The target is the bacillithiol system redox-active protein YtxJ from Bacteroidota.

Target sequence: MIDWKNITSTDQYEELIRESFDKPLIIFKHSRSCGISSMALRRFEKDIHPTNEINLTMVNVRADRKVSNYIAEQHQITHESPQLLLIKNGKIVYHASHSHINANEVLNQLSISDN

Starting binder sequence: SEVLLYVKLLEEILAMADSGKDVEKAARQFVTMMHFFYQDIVLPRRKHRRRYSREDRRLLRRFRRHVQRFYRKYRRYLREYDRELRRLMREIFR

Computed backbone of the complex, before any changes:
Amino acid sequence: MIDWKNITSTDQYEELIRESFDKPLIIFKHSRSCGISSMALRRFEKDIHPTNEINLTMVNVRADRKVSNYIAEQHQITHESPQLLLIKNGKIVYHASHSHINANEVLNQLSISDN
Amino acid sequence: SEVLLYVKLLEEILAMADSGKDVEKAARQFVTMMHFFYQDIVLPRRKHRRRYSREDRRLLRRFRRHVQRFYRKYRRYLREYDRELRRLMREIFR
């Protein structure tokens, strides 16, 4: 079972972005009352194992809408849910929404050297 | 069973669309759900040559009825996905 860290403030998000220079950051934008979002999360969790080497974080897009919108604005991407962002060195290296969320692509991007 | 999870998910999507509150969102979720069903239910069974259990066949018939109902009732919201959906429906219900 993955222990997702919830992002509930923009300050917390900015700290995680700074940490992404040392440790890759995954942000899963989730709607807890939405069956499709829950299914997308379940599917992703089956293919990803917990590790110390990745910051696994989640944004509740309804409860923390301000933070969710802020993240979309900072990366100039469309706000969607479910949506997964993989961030290295403060930049998105992979993002996908809905049926396009692919754990294998995330794993591939995590294996790529940052140089 | 995993088929039952998809039946319940589709019933939720139908309820959202039937409420009229956000039919376009329900349509996008419907397409996403169809992709998930194909990837999670159909492809693994095809790869491993597994048959559906008797209960799963009953649930699949129920799932099919809900899919057809959504597709017929909300077709105008599904136009941009129509070719993709027709392919998925052929693959899922064959």

All structures and binding effects described here are computed predictions, not experimental measurements.

The first design takes the starting binder as its parent sequence and changes glutamate 2 to leucine and leucine 5 to arginine in helix 1, and aspartate 40 to asparagine in helix 2. Glu2 forms salt bridges with target Arg42 and Lys46, Leu5 grazes target Met39 and Arg42, and Asp40 pairs with target Arg43. Predicted affinity is much lower, and the substitutions are discarded. No reliable binding arrangement emerges. Removing two acids and adding a positive charge opposite a basic surface is a plausible cause, although the individual effects cannot be separated.

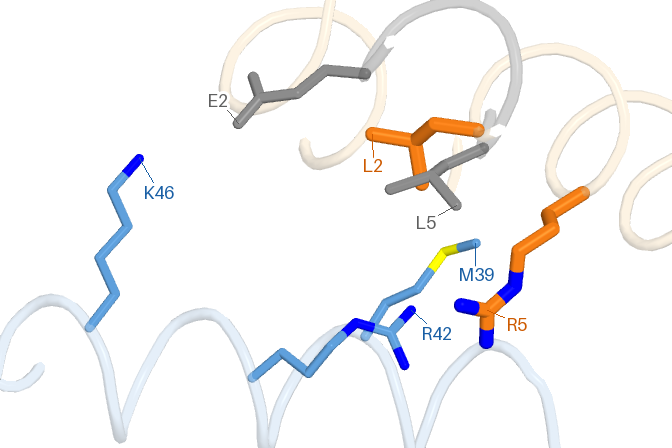
Leucine 5 to arginine and glutamate 2 to leucine beside target Met39, Arg42 and Lys46, with old side chains gray, new ones orange and target residues blue. Dashes in these pictures mark polar contacts in a single prediction; the text follows the consensus of the predictions, so the two can differ.

The next design changes phenylalanine 36 to methionine in helix 2, where the aromatic ring lies against target Ile36, Met39, Ala40, Arg43, His98 and Ser99. Predicted affinity is higher, and this becomes the parent sequence. Met36 keeps all those partners except His98. Elsewhere, binder Leu5 settles against target Arg42, while Glu12 loses its hydrogen bond to the backbone of target Gly35 and His35 eases away from target Ser99. A flexible, unbranched hydrophobic chain may fit this site more comfortably than a rigid ring.

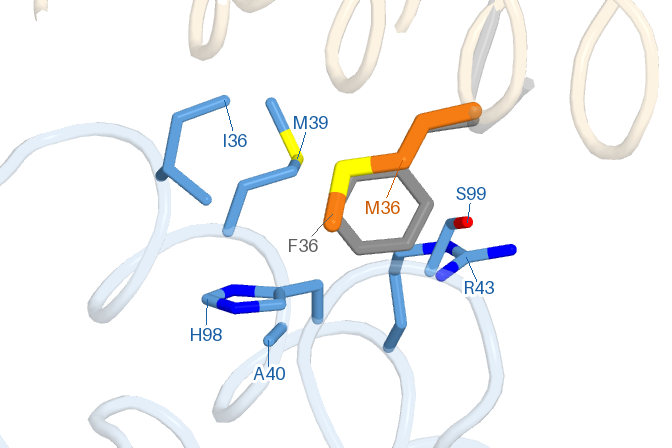
Phenylalanine 36 to methionine among target Ile36, Met39, Ala40, Arg43, His98 and Ser99.

Changing leucine 5 to proline replaces the helix 1 residue that now rests on target Arg42. The result is lower predicted affinity, so Leu5 stays. Pro5 only brushes target Met39 and Arg42. Proline has a shorter reach and lacks the backbone amide hydrogen used in helical bonding, so it probably costs both packing and helix stability.

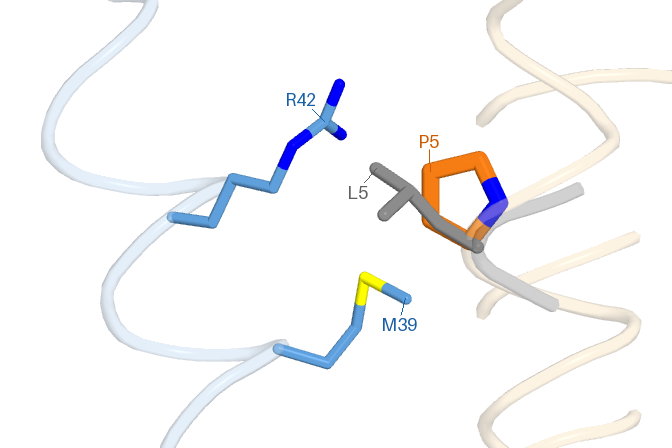
Leucine 5 to proline near target Met39 and Arg42.

Another design combines glutamate 12 to glutamine in helix 1 with valine 23 to isoleucine and histidine 35 to glutamine in helix 2. Glu12 lightly touches target Ser33 and Gly35, Val23 has no persistent target contact, and His35 skims target Ser99. Predicted affinity is about the same, and the parent sequence is kept. Gln35 packs against and hydrogen bonds to target Ser99, Gln12 remains at the edge of target Gly35, and Ile23 finds no partner. Binder Met36 loses its packing with target Ile36, so small gains and losses may cancel.

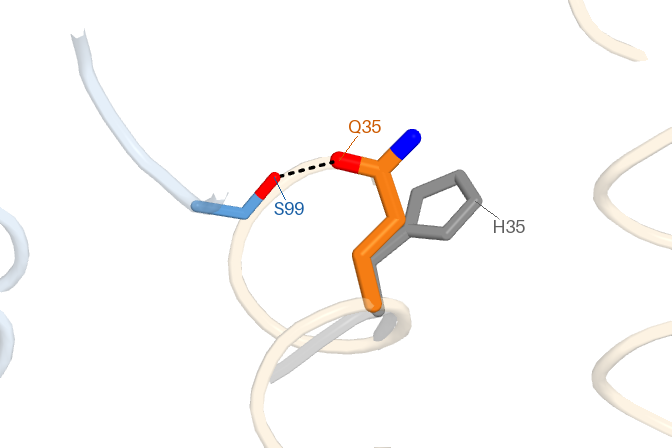
Histidine 35 to glutamine in the combined design, with target Ser99.

Histidine 35 to glutamine is then made alone, again starting from a marginal contact with target Ser99. Predicted affinity is essentially unchanged, and His35 is retained. Gln35 makes the same hydrogen bond and packing contact as before. A polar contact at the rim of an interface competes with water, which may explain why it brings no net benefit.

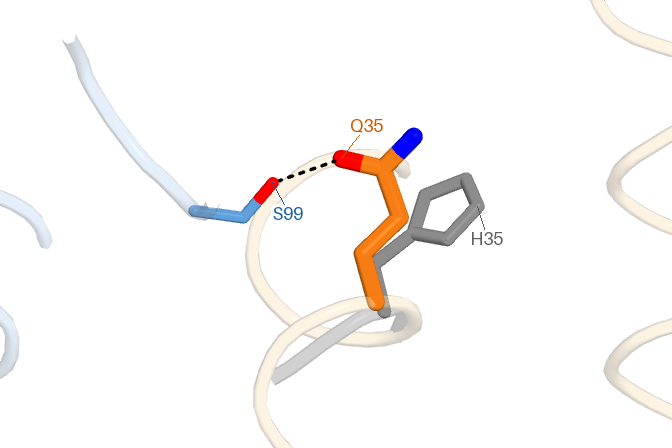
Histidine 35 to glutamine alone, beside target Ser99.

Arginine 49 to glycine alters a binder loop residue that has no lasting contact with the target. Predicted affinity holds about level, and the substitution is not adopted. Gly49 also stays clear of the target, suggesting that binding depends little on this side chain.

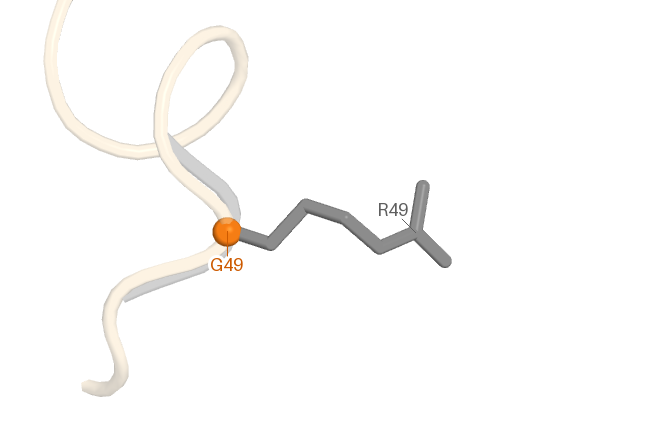
Arginine 49 to glycine, with no target residue near enough to show.

The following design changes glutamate 2 to tryptophan and leucine 9 to proline in helix 1, and glutamine 39 to asparagine in helix 2. Glu2 pairs with target Arg42 and Lys46, Leu9 covers target Gly35, Ile36 and Met39, and Gln39 hydrogen bonds to target Arg43. Predicted affinity is far lower, leaving the parent sequence in place. The binder cannot be positioned with confidence. Proline could disrupt the helix, tryptophan cannot form salt bridges, and asparagine may fall short of target Arg43, but no single cause is isolated.

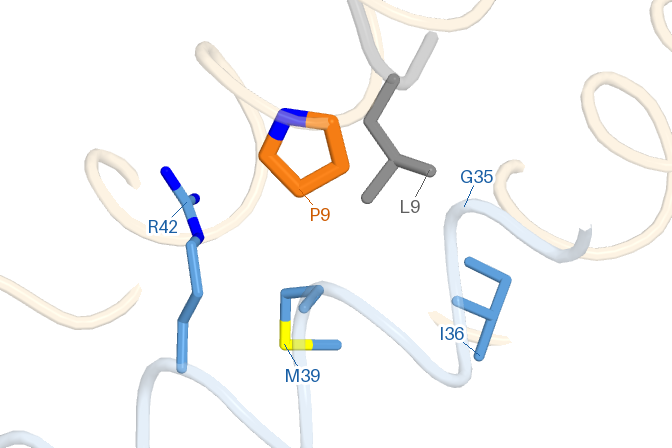
Leucine 9 to proline with target Gly35, Ile36, Met39 and Arg42.

Further along helix 1, methionine 16 to glutamate replaces a residue with no regular target partner. Predicted affinity is comparable to that of the parent sequence, which is retained. Glu16 gains no partner either, so its charge is presumably too remote to matter.

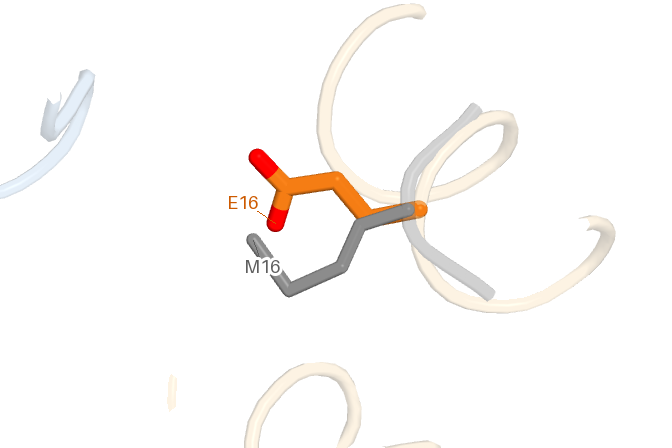
Methionine 16 to glutamate, with no target residue within drawing range.

Leucine 9 to phenylalanine in helix 1 is next combined with threonine 32 to serine and methionine 36 to alanine in helix 2. Leu9 sits on target Gly35, Ile36 and Met39, Thr32 on target Ile36, His98 and Ser99, and Met36 on target Ile36, Met39, Ala40, Arg43 and Ser99. This design has much lower predicted affinity and is dropped. It yields no dependable complex. Enlarging one side chain while trimming two others probably spoils the fit around target Ile36, though the share of each is unknown.

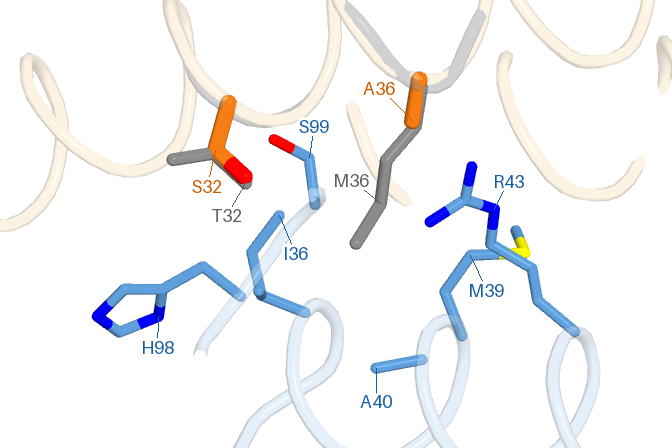
Methionine 36 to alanine and threonine 32 to serine, overlaid on the parent pose with target Ile36, Met39, Ala40, Arg43, His98 and Ser99.

Isoleucine 13 to methionine lengthens a helix 1 side chain that only just reaches target Ile36. Predicted affinity is much lower, and Ile13 is kept. Met13 packs against target Ile36, but binder Leu9 loses its contact with that residue, and binder Lys25 comes close to the like-charged target Arg62. The new contact seems to displace a more useful one and introduce repulsion.

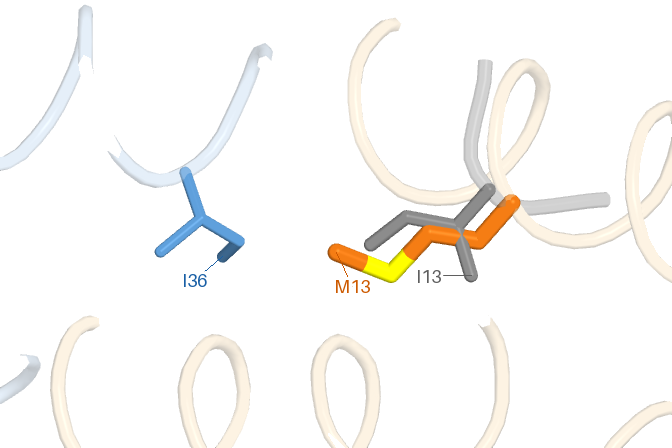
Isoleucine 13 to methionine next to target Ile36.

Isoleucine 13 to phenylalanine puts a ring in place of the same glancing contact with target Ile36. Here too predicted affinity is far lower, and the parent sequence stands. Phe13 takes over target Ile36 from binder Leu9, and binder Lys25 again approaches target Arg62. The shared pattern suggests that position 13 has little room for side chains that reach farther than isoleucine, whether flexible or rigid.

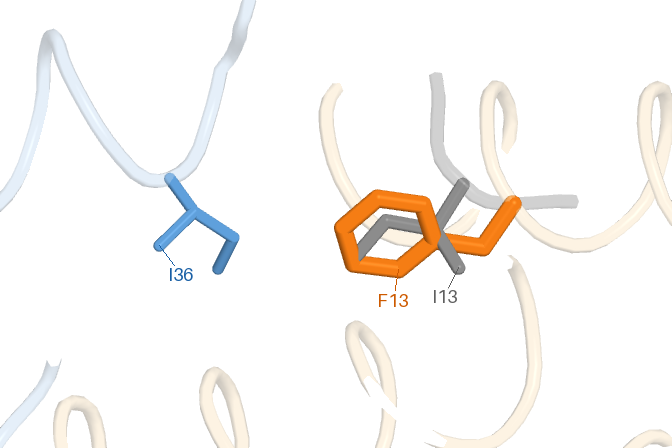
Isoleucine 13 to phenylalanine next to target Ile36.

A design confined to helix 2 changes phenylalanine 37 to alanine, isoleucine 41 to phenylalanine and lysine 47 to arginine. None of the original residues consistently touches the target. Predicted affinity is higher, and all three substitutions join Met36 in the parent sequence. The new residues also lie off the interface, but binder Gln39 gains a hydrogen bond to the backbone of target Ser99, while Met36 loses its packing with target Ile36. Altered packing within the binder may adjust how helix 2 sits, although the effect cannot be assigned to any one substitution.

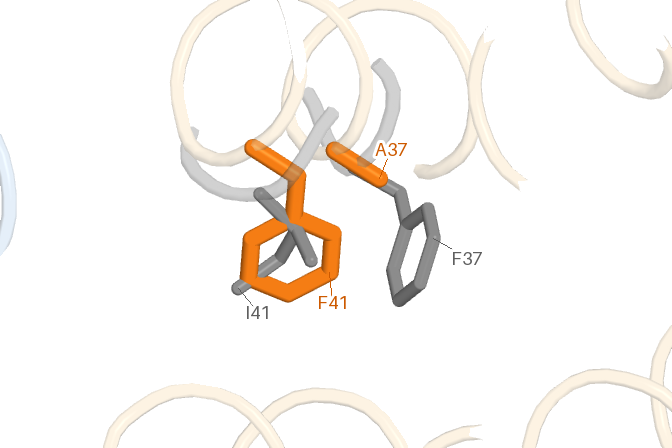
Phenylalanine 37 to alanine and isoleucine 41 to phenylalanine, with no target residue close enough to include.

Also in helix 2, glutamine 29 to tryptophan, methionine 33 to tryptophan and glutamine 39 to aspartate are made together. Gln29 rests against target Ile36, Met33 brushes it, and Gln39 hydrogen bonds to target Arg43 and the Ser99 backbone. The combination gives much lower predicted affinity and is set aside. Its placement on the target is uncertain. The bulky indole rings may crowd target Ile36, and aspartate, although opposite in charge to Arg43, is shorter than glutamine and lacks its hydrogen bond donor.

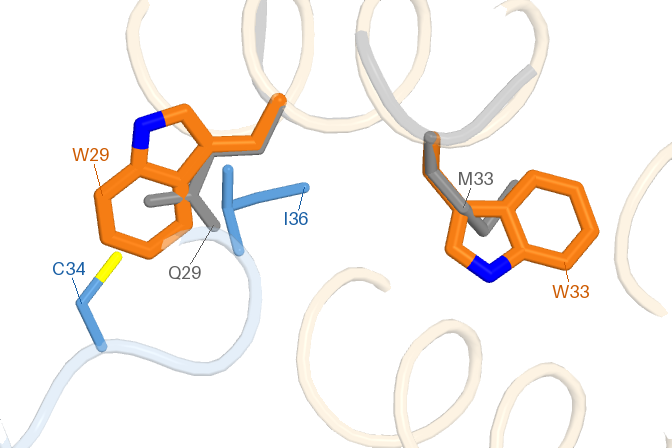
Glutamine 29 to tryptophan and methionine 33 to tryptophan, overlaid on the parent pose with target Cys34 and Ile36.

The next design changes tyrosine 6 to arginine and glutamate 12 to lysine in helix 1, and glutamine 39 to glycine in helix 2. In the current parent sequence, Tyr6 lies on target Met39, Glu12 again hydrogen bonds to the backbone of target Gly35, and Gln39 links target Arg43 and Ser99. Predicted affinity is far lower, and none of the substitutions is kept. The binder is modelled in a different position, with Arg6 hydrogen bonded to the backbone of target Gln74, Lys12 paired with target Glu73, and Gly39 grazing target Phe21 and Asn89. Lost contacts and added positive charge probably combine to disfavor the original, basic site.

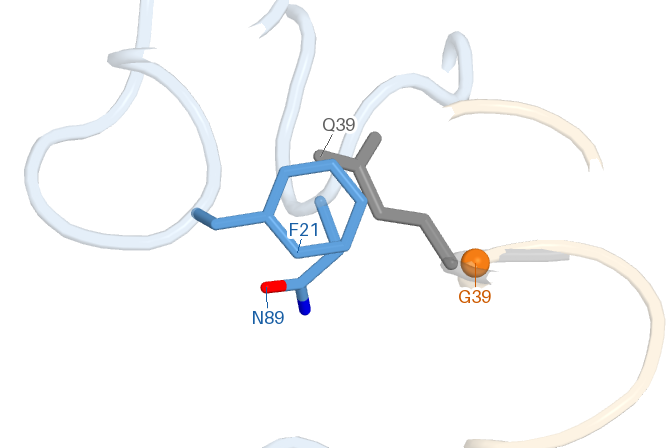
Glutamine 39 to glycine near target Phe21 and Asn89, with the parent binder overlaid on this design's pose.

Methionine 36 to tyrosine replaces the helix 2 side chain that contacts target Met39, Ala40, Arg43 and Ser99. Predicted affinity is much lower, so Met36 remains. Tyr36 keeps those partners, adds target Ile36 and His98, and hydrogen bonds to the His98 backbone. Binder Thr32 also gains packing with target His98 and Ser99, and His35 with target Ser99. These added contacts do not explain the result, but methionine outperforms both phenylalanine and tyrosine here, suggesting that a ring fits only with strain.

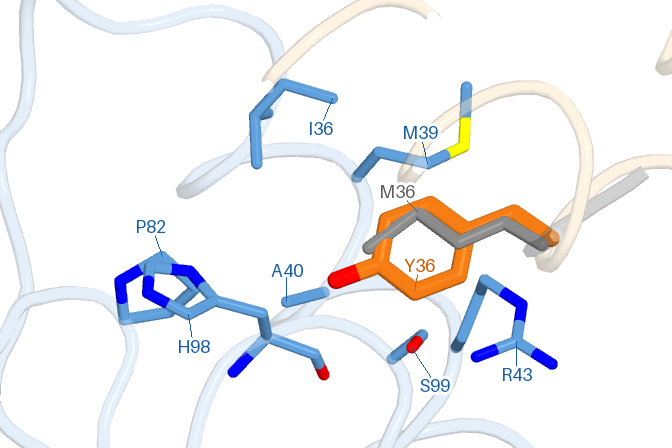
Methionine 36 to tyrosine among target Ile36, Met39, Ala40, Arg43, Pro82, His98 and Ser99.

Tyrosine 6 to isoleucine and leucine 9 to isoleucine in helix 1 are combined with glutamine 39 to tyrosine in helix 2. Tyr6 contacts target Met39, Leu9 covers target Gly35, Ile36 and Met39, and Gln39 bonds to target Arg43 and Ser99. Predicted affinity is far lower than for the parent sequence, which is kept. No trustworthy binding geometry is obtained. The beta-branched isoleucines may fit poorly around target Met39, and tyrosine is unlikely to reproduce the hydrogen bonds of glutamine.

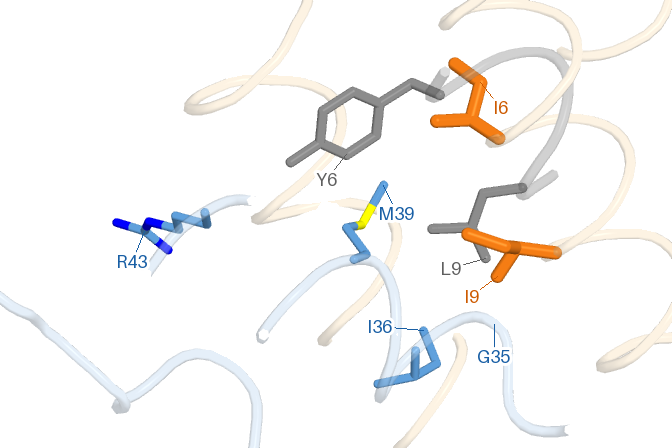
Leucine 9 to isoleucine and tyrosine 6 to isoleucine with target Gly35, Ile36, Met39 and Arg43.

Glutamine 39 to histidine changes only the helix 2 residue that hydrogen bonds to target Arg43 and the Ser99 backbone. With much lower predicted affinity, the design is not carried forward. His39 makes neither bond and only skims target Arg43. The flexible glutamine side chain, whose amide can both donate and accept hydrogen bonds, appears to span these partners in a way the histidine ring cannot.

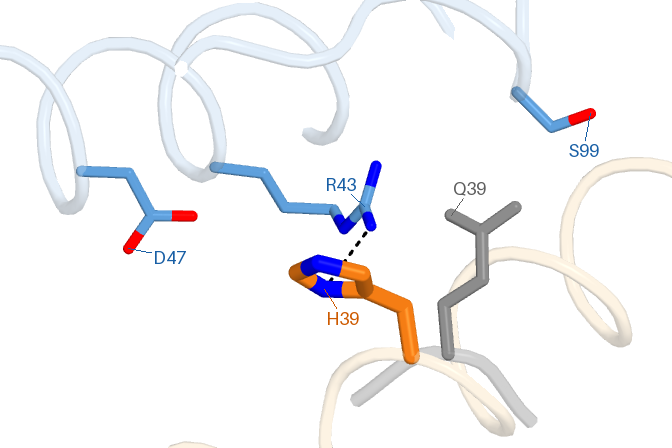
Glutamine 39 to histidine near target Arg43, Asp47 and Ser99.

Leucine 9 to isoleucine, made alone, moves the branch point of the helix 1 side chain that covers target Gly35, Ile36 and Met39. Predicted affinity is much lower, and Leu9 is retained. Ile9 touches the same residues, and binder Leu5, Thr32 and Met33 gain packing with target Met39, His98 and Ile36, respectively. The contacts therefore do not account for the loss. Branching next to the backbone may subtly worsen the fit or suit the helix less well.

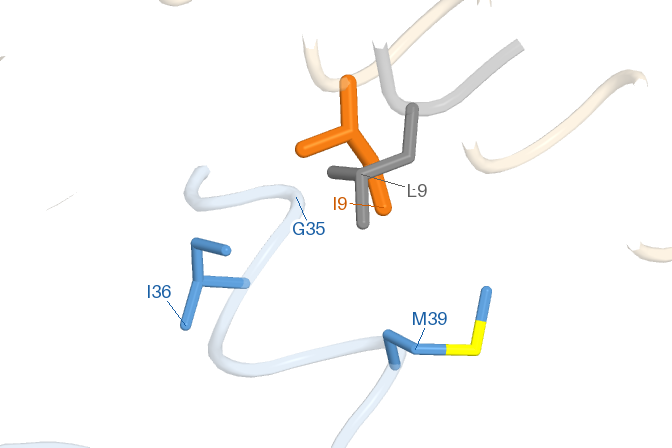
Leucine 9 to isoleucine against target Gly35, Ile36 and Met39.

In helix 3, glutamate 80 to lysine reverses the charge of a residue without sustained target contact. Predicted affinity scarcely changes, and the parent sequence stays. Lys80 likewise makes no stable contact, which probably explains the tolerance.

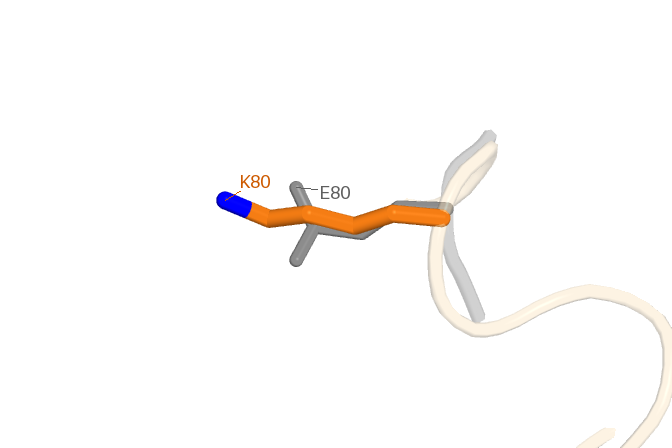
Glutamate 80 to lysine, with no target residue nearby to draw.

The best design overall carries phenylalanine 36 to methionine, phenylalanine 37 to alanine, isoleucine 41 to phenylalanine and lysine 47 to arginine. Its predicted affinity is much higher than that of the starting binder, and its interface is modelled with confidence.

Final binder sequence: SEVLLYVKLLEEILAMADSGKDVEKAARQFVTMMHMAYQDFVLPRRRHRRRYSREDRRLLRRFRRHVQRFYRKYRRYLREYDRELRRLMREIFR

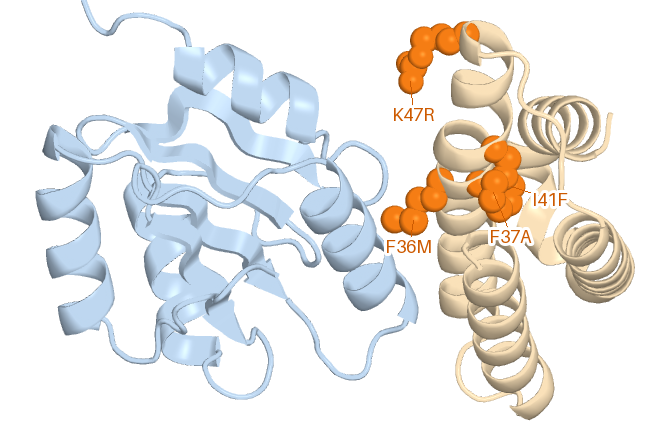
The whole final complex, with the target pale blue, the binder pale orange and side chains that differ from the start as orange spheres.

The predictions favor a binder that fits two helices closely around target Gly35, Ile36, Met39 and Ala40. Leucine is preferred at binder position 9 and flexible methionine at 36, with Tyr6, Gln29 and Thr32 completing the packing and Ile13 staying at its edge. Glutamine is favored at 39, where it links target Arg43 to the Ser99 backbone. Along the target's basic flank, binder Glu2 and Asp40 form salt bridges with Lys46 and Arg43, and binder Leu5 rests on Arg42, although the two acids are tested only in combination with other substitutions. Binder Ala37, Phe41 and Arg47 are favored as a group, apparently through an indirect effect.

The predictions disfavor proline in helix 1, isoleucine at 9, longer side chains at 13, aromatic rings at 36 and replacement of Gln39. Combined substitutions also argue, less directly, against added positive charge facing the basic surface and extra bulk around target Ile36. The substitutions tried at binder positions 16, 35, 49 and 80 make little difference. Overall, predicted affinity for this target appears to depend more on side-chain shape and well-placed hydrogen bonds than on additional contacts.